# Fitting a nanobody to a chalcone isomerase family protein

A protein surface that mixes hydrophobic side chains with charged groups poses a double problem: a binder must cover the oily parts closely while compensating any polar group that it shields from water. The site studied here, on a chalcone isomerase family protein from Gammaproteobacteria, spread such a mixture across strands, helices and loops.

Target sequence: MALLILTTARAYASPTEQLEPVGSTTLKVMFWTIYDSTLYTNNGEYQGIEPGLALRINYRRNIKRAQLISATRDQWQELDVYDPSFSESWLQELEALLPNIKRGDSITLLIEGDMSATFFHNEKPLGRLRDARFTESFLAIWLAENSAYPKLRNQLLGLN

Starting nanobody (VHH, 121 residues): QVQLVESGGGLVQAGGSLRLSCAASGRTPSIAAAGWFRQAPGKEREFVAVVTKILGITDYAHSVKGRFTISRDNAKNTVYLQMNSLKPEDTAVYYCAVLQQSKNEKEFLYWGQGTQVTVSS

The predicted pose of the binder on its target:
């Protein structure tokens, strides 16, 4: 019992341990630092939203679950990828999956081979959303060419 | 170009409440935050409250914390200031402000024309 449990808790490599960093950025609004984030891929290059891509977010302040959900909805609407047929169902799944964030917590998204998205909280699995459209829409928040935050996008992509 | 129109000011007795609104018009894809400032006669404009676009993070001047609440309605492109337990020292012209951050990280602050709030004893 103890050895297997300890091995499971500590033998889970970071979801990014076998991945290479592409770039990093820090989200600041006015005088608040909200989070740092790092994009990872298999070879350290961004070649699109594909399996083995991971986005790690290290939060620098407390964020309530409701704020995460509202921000996601707002970004999907701003990017013109919000679809009432799917988006509210995905937000309900995210709400059930995501915790309230404490300062210092990390959330990592990893794209699986089937294009599903697995979420991690402090390196521990939270759950998996099995819809490639979700994965593409969610990562578009950071990675779409029409991003509202092109400096953050360029920094994540390793561009300057 | 962003245009800001405040409303909801007026005369109210001490202990009363008012709700200010600020409607933004025009195309403003780079707005980072919106907020309220106030200026009493003969004094400098001072910060009252701010809310960020991302995650809706709020902050308040110490003098209004616990009495004022800032919020925004993204669908109406409007920011609100709910002012409760008003005091005569809250008397001022209240200005809506929007912080725009351009793609080259220049920051621009846009102001409304202001709305008068007068709190009588």
């Amino acid at each position: 019992m103890a050895l297997l449990i300890l091995t499971t808790a500590r033998a889970y490599a970071s979801p990014t341990e076998q991945l290479e960093p592409v770039g990093s950025t820090t989200l600041k609004v006015m005088f608040w630092t909200i989070y740092d984030s790092t994009l990872y891929t298999n070879n350290g290059e961004y070649q699109g939203i594909e399996p083995g891509l991971a986005l790690r977010i290290n939060y620098r302040r407390n964020i309530k679950r409701a704020q995460l959900i509202s921000a996601t909805r707002d970004q999907w609407q701003e990017l013109d990828v919000y679809d009432p047929s799917f988006s509210e169902s995905w937000l309900q799944e995210l709400e059930a999956l995501l915790p309230n964030i404490k300062r210092g917590d990390s959330i990592t998204l990893l794209i699986e081979g089937d294009m599903s998205a697995t979420f991690f909280h402090n390196e521990k699995p939270l759950g998996r959303l099995r819809d490639a459209r979700f994965t593409e829409s969610f990562l578009a928040i950071w990675l779409a060419e029409n991003s509202a935050y092109p400096k953050l996008r360029n920094q994540l992509l390793g561009l300057n | 170009q962003v245009q800001l129109v405040e409303s909801g000011g007026g005369l109210v007795q001490a202990g009363g409440s008012l709700r200010l609104s600020c409607a933004a018009s025009g195309r403003t894809p780079s707005i980072a935050a919106a907020g309220w400032f106030r200026q009493a006669p003969g004094k400098e404009r001072e910060f009252v409250a701010v809310v960020t676009k991302i995650l809706g993070i709020t902050d308040y001047a110490h003098s209004v914390k616990g009495r004022f609440t800032i919020s925004r309605d993204n669908a109406k492109n409007t920011v609100y200031l709910q002012m409760n337990s008003l005091k005569p020292e809250d008397t001022a012209v209240y200005y809506c402000a929007v912080l725009q951050q351009s793609k080259n990280e220049k920051e621009f602050l846009y102001w409304g024309q202001g709305t008068q709030v007068t709190v009588s004893s």

Residues were numbered sequentially along each chain, without an antibody numbering scheme. Nothing was measured: the structures were predicted, and each effect on binding was a computational judgment of the modelled interface. Every mutant was built on and compared with the template, the best design up to that point.

## The CDR loops of the starting interface

The first mutant, P29→K + D59→L, left predicted binding about the same. In CDR1, lysine only grazed target E78, as proline had. In CDR2, leucine kept the aspartate's contact with target W32 and also reached target R61, without evident benefit. The starting design remained the template.

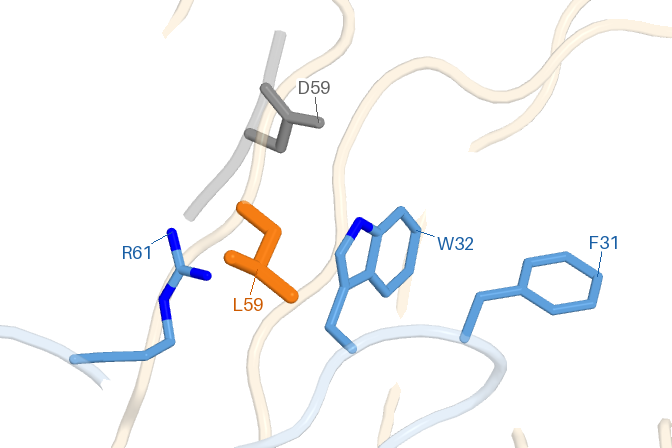
D59→L beside target F31, W32 and R61, with the old side chain gray, the new one orange and target residues blue. Dashes in these pictures mark polar contacts in a single prediction; only those that persist from model to model count as bonds in the text.

E107→Q also made no appreciable difference to predicted binding and was not kept. The pose shifted, but neither the acid nor the amide at this CDR3 position held a steady contact with the target.

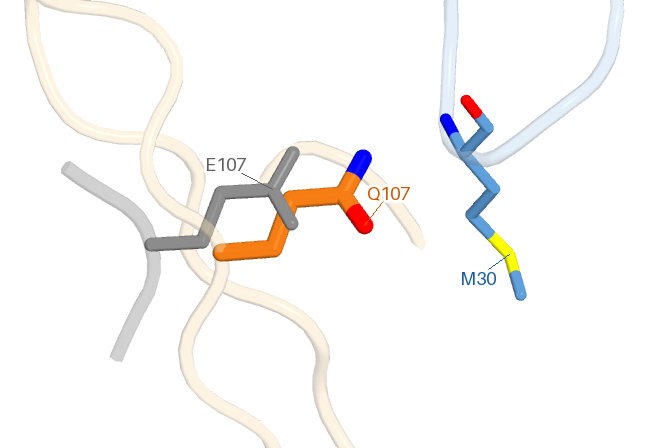
E107→Q near target M30.

L55→R + K103→Y brought a large predicted loss and was discarded. In the template, L55 in CDR2 lay against the target's helical L68 and A71, and K103 in CDR3 against target P150. The mutant could not be placed reliably, so its contacts were unknown. Burying a charged arginine among nonpolar groups was a plausible cause, although the two replacements were not separated.

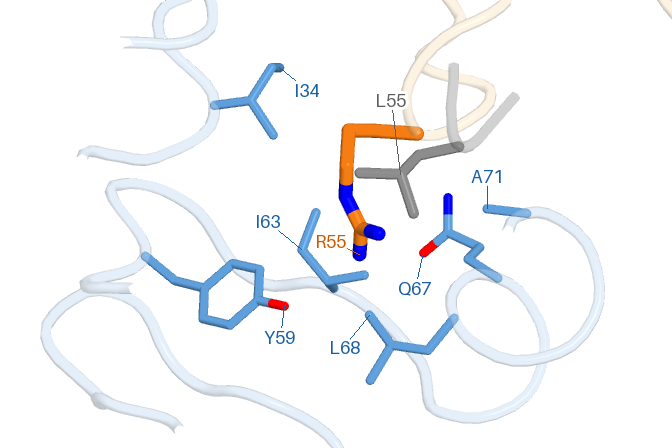
L55→R, laid onto the earlier design's pose, among target I34, Y59, I63, Q67, L68 and A71.

With T58→H + L99→Y, predicted binding was essentially unchanged, and the template stood. Histidine in CDR2 brushed target Q67, where threonine had had no consistent partner. Tyrosine in CDR3 retained the leucine's contact with target M30 and added V29.

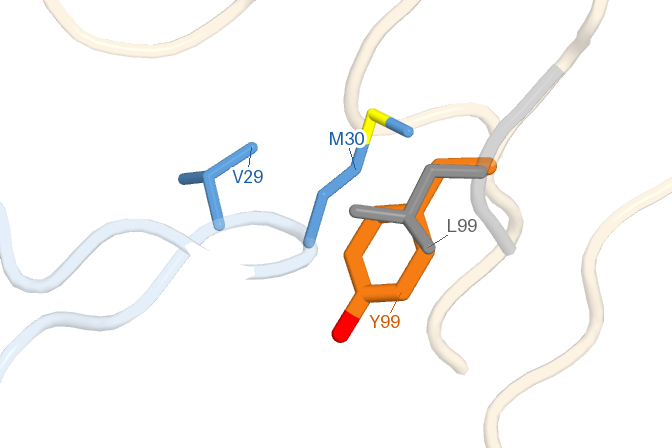
L99→Y beside target V29 and M30, with the old binder laid onto the new pose.

## The helix and strand pocket and its surroundings

L55→Y gave a predicted gain and became the template. Leucine had reached only target L68 and A71. Tyrosine kept both and also met target I34, Y35, Y59, I63 and Q67, with a hydrogen bond to Y59 and a backbone hydrogen bond to Q67. Binder I54 lost its contact with target Y149. The ring probably filled the space between helix and strands more completely, while its hydroxyl found a polar partner.

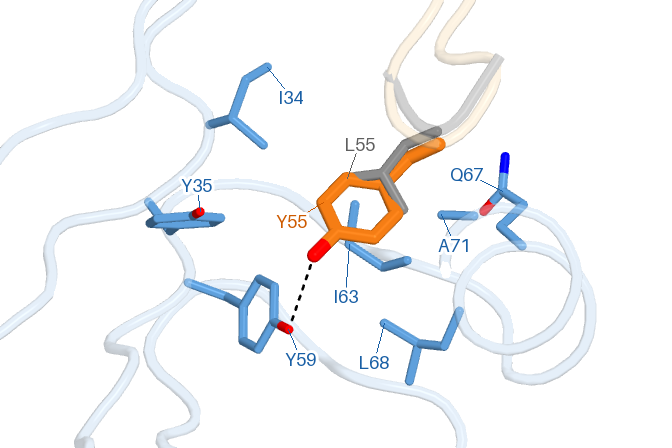
L55→Y among target I34, Y35, Y59, I63, Q67, L68 and A71.

The CDR2 mutant K53→R + I57→R was a poorer predicted binder and was set aside. Position 53 kept its salt bridge to target E78. Binder I57 had rested against target I34, R61 and I63, whereas arginine kept only R61 and added a hydrogen bond to the backbone of target N62. Binder Q101 also gained contact with target Y149. Lost hydrophobic contact and adjacent positive charges may have outweighed these additions, though neither replacement was tested alone.

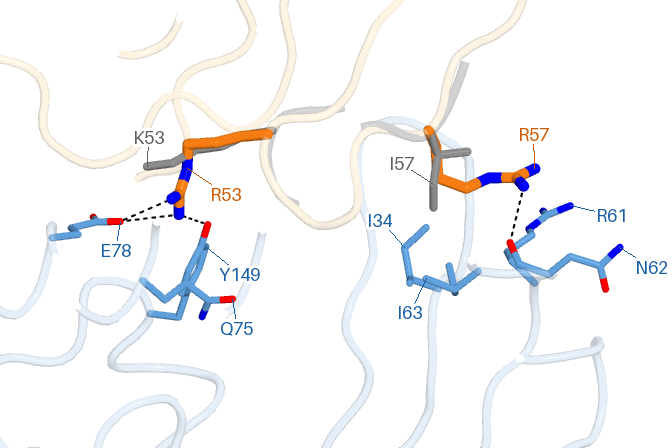
K53→R + I57→R with target I34, R61, N62, I63 and E78.

K103→P + E105→D, in CDR3, produced neither a predicted gain nor a loss and was not retained. Proline only skimmed target P150, which lysine had lain against. Aspartate still touched target K151 but lacked the glutamate's hydrogen bond to its backbone. These interactions appeared to matter little in this template.

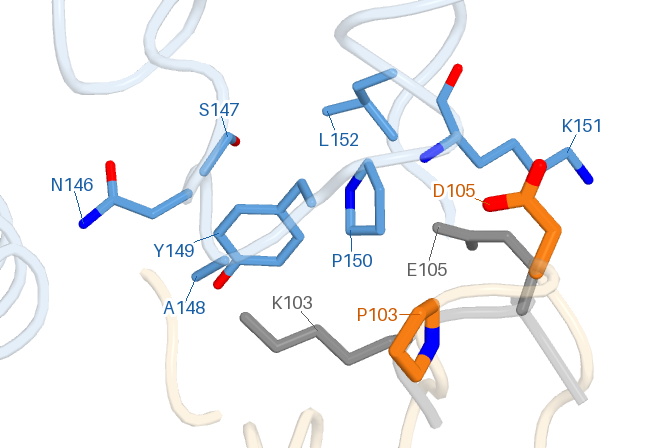
K103→P + E105→D along target A148, Y149, P150, K151 and L152.

A large predicted loss followed Y55→S, so tyrosine stayed. No dependable binding pose emerged. Serine has a hydroxyl but cannot span the pocket from target I34 and Y35 to L68 and A71, which suggested that the site needed the bulk of the ring.

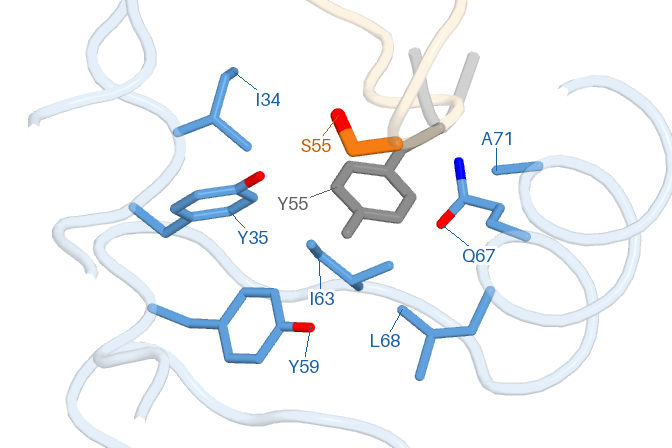
Y55→S with target I34, Y35, Y59, I63, Q67, L68 and A71.

I54→V + D59→K was level with the template in predicted binding and was not adopted. The smaller valine still touched target L27. Lysine kept the contact with target W32 and added F31, so even a charge reversal seemed tolerable at binder position 59.

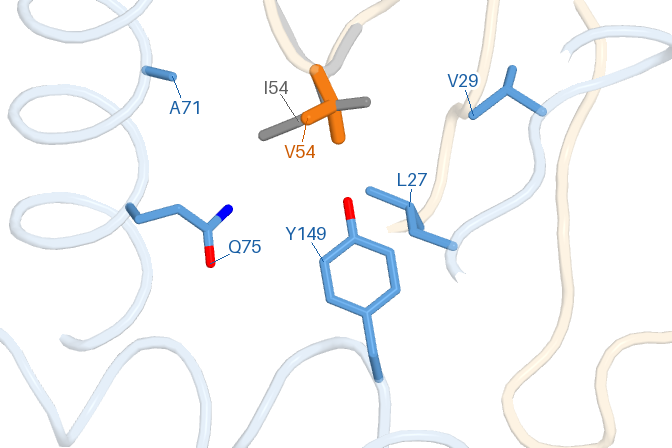
I54→V near target L27, V29, A71, Q75 and Y149.

Y55→W made a far poorer predicted binder and was rejected. Tryptophan kept target Y35 and L68 and reached target I57, F138 and W142, but gave up the tyrosine's other contacts and its hydrogen bonds. The pose shifted: binder A32, A33 and F37 found new partners, while binder I54 left target L27 and binder D59 left target W32. The larger ring apparently could not be accommodated without displacing its neighbours.

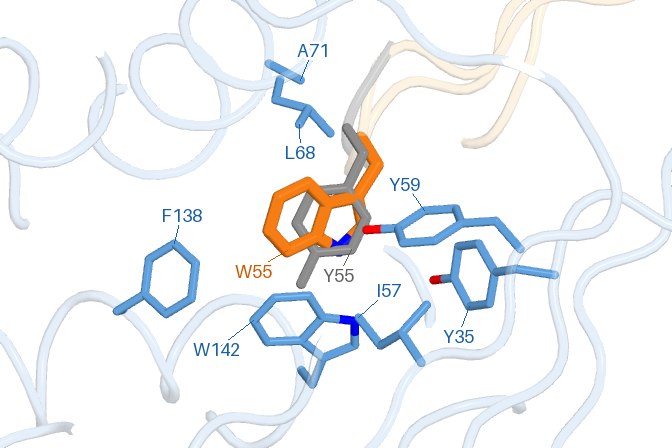
Y55→W among target Y35, I57, Y59, L68, F138 and W142, with the old binder laid onto the new pose.

A32→K + Y55→L led to a predicted loss, leaving the template as it was. In CDR1, alanine had grazed target V29, whereas lysine met target Y149, as binder I54 now did too. Leucine touched only target Y35 and A71, and binder L99 lost target M30. The earlier comparison of leucine with tyrosine pointed to an underfilled pocket, for which K32 evidently did not compensate.

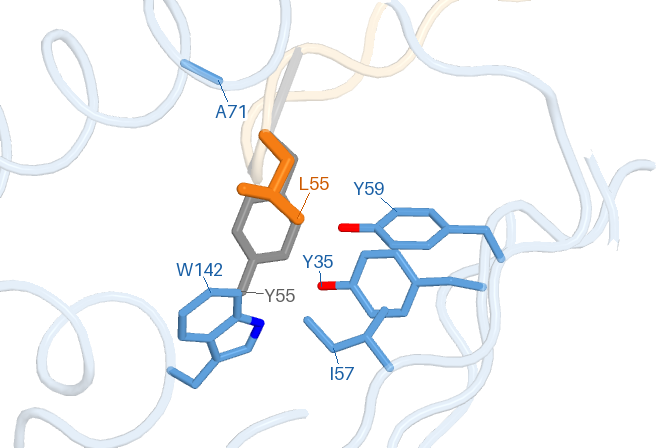
Y55→L among target Y35, I57, Y59, A71 and W142, with the old binder laid onto the new pose.

## The target's L27 to I34 segment and the Y149 edge

L99→I + Q101→K yielded a predicted gain, and both replacements entered the template. Isoleucine kept the contact with target M30. Glutamine had only brushed target Y149, but K101 formed a hydrogen bond to the backbone of target K28. Binder E107 also gained a hydrogen bond to the backbone of target M30, and binder E105 reached target L152. CDR3 seemed better seated as a whole, though neither replacement could be credited alone.

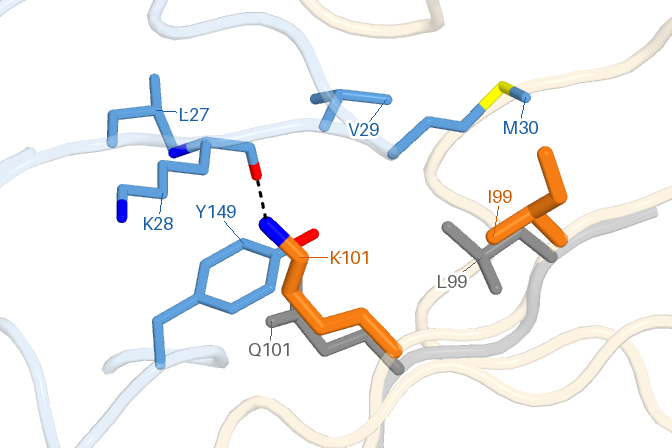
L99→I + Q101→K beside target L27, K28, V29, M30 and Y149.

On this template, E107→Q caused a predicted loss and was not kept. Glutamine preserved the bond to the backbone of target M30, added one to that of K28 and touched V29. Binder K101, however, moved from the backbone of target K28 to that of A148, and binder K103 left target P150. Binder D59 exchanged its packing against target W32 for a hydrogen bond, and binder E105 met target Y149. These mixed changes did not clearly explain the loss.

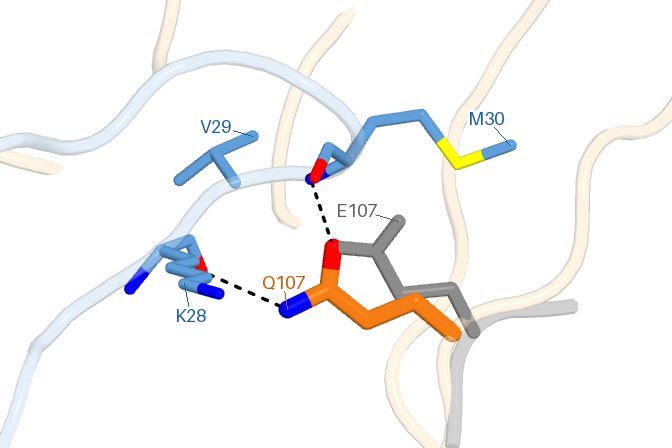
E107→Q with target K28, V29 and M30.

T52→I + E107→Q was a better predicted binder and became the template. Q107 made the same contacts as in the preceding mutant. In CDR2, threonine had touched only target V29, while isoleucine also reached W32 and I34. Around it, binder F47 met target W32, binder D59 hydrogen bonded to that residue, and binder I54 met target I34, although CDR3 lost the links from K101 to target K28, K103 to P150 and E105 to L152. Because E107→Q alone had been unfavorable, the gain could be assigned to I52, at least alongside Q107. Exchanging a hydroxyl for more hydrocarbon probably suited this nonpolar strand surface.

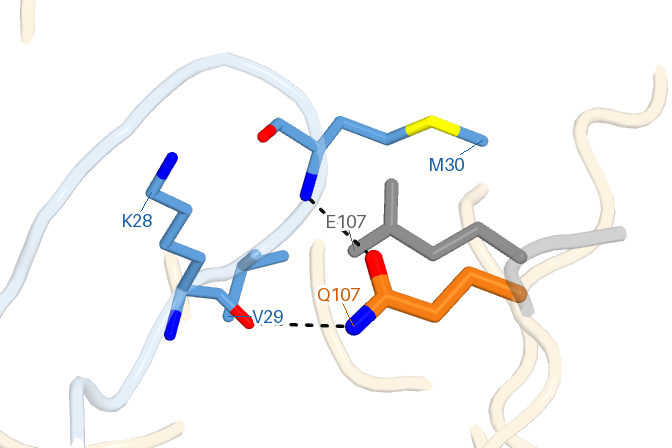
E107→Q in the double mutant, with target K28, V29 and M30.

D59→L + E105→D registered a predicted gain and was carried forward. Leucine gave up a hydrogen bond to target W32 and a salt bridge to target R61, and lay against both residues. D105 reproduced the glutamate's contacts with target Y149, P150 and K151, including the backbone hydrogen bond. Leucine may have been cheaper to bury than aspartate, but the contacts did not settle the cause. Each replacement had earlier belonged to a neutral pair, suggesting that context mattered.

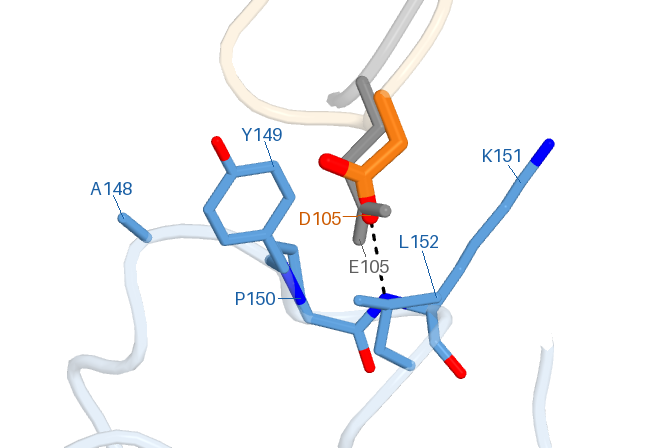
E105→D beside target A148, Y149, P150, K151 and L152.

## The whole interface

That last mutant was the best design overall, a far better predicted binder than the start, with a confidently modelled interface. It carried T52→I + L55→Y + D59→L + L99→I + Q101→K + E105→D + E107→Q.

Final sequence: QVQLVESGGGLVQAGGSLRLSCAASGRTPSIAAAGWFRQAPGKEREFVAVVIKIYGITLYAHSVKGRFTISRDNAKNTVYLQMNSLKPEDTAVYYCAVIQKSKNDKQFLYWGQGTQVTVSS

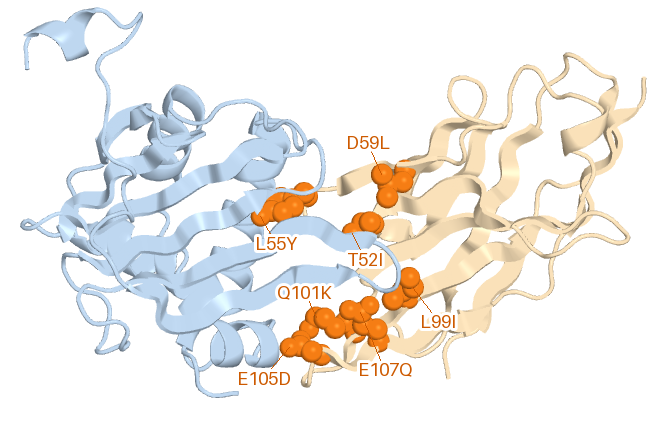
The final complex, with the target pale blue, the binder pale orange and side chains that differ from the start as orange spheres.

The predictions most clearly favored tyrosine at binder position 55, in the pocket lined by target I34, Y35, Y59, I63, Q67, L68 and A71. Its hydrogen bond to target Y59 was absent from the final model, so shape may have mattered most. They also favored hydrophobic cover over target V29, M30, W32 and I34, supplied by binder I52 together with F47, V50, I57, L59 and I99. In CDR3, the preferred design used polar residues to hydrogen bond to the target backbone: K101 to A148, D105 to K151, and Q107 to K28 and M30. These three were favored only in combination with other replacements.

The predictions argued against a small or oversized side chain at binder position 55 and, less certainly, against arginine at 55 or 57. Overall, they favored a closely fitted aromatic anchor, nonpolar side chains along the strands, and polar groups where the target backbone offered partners.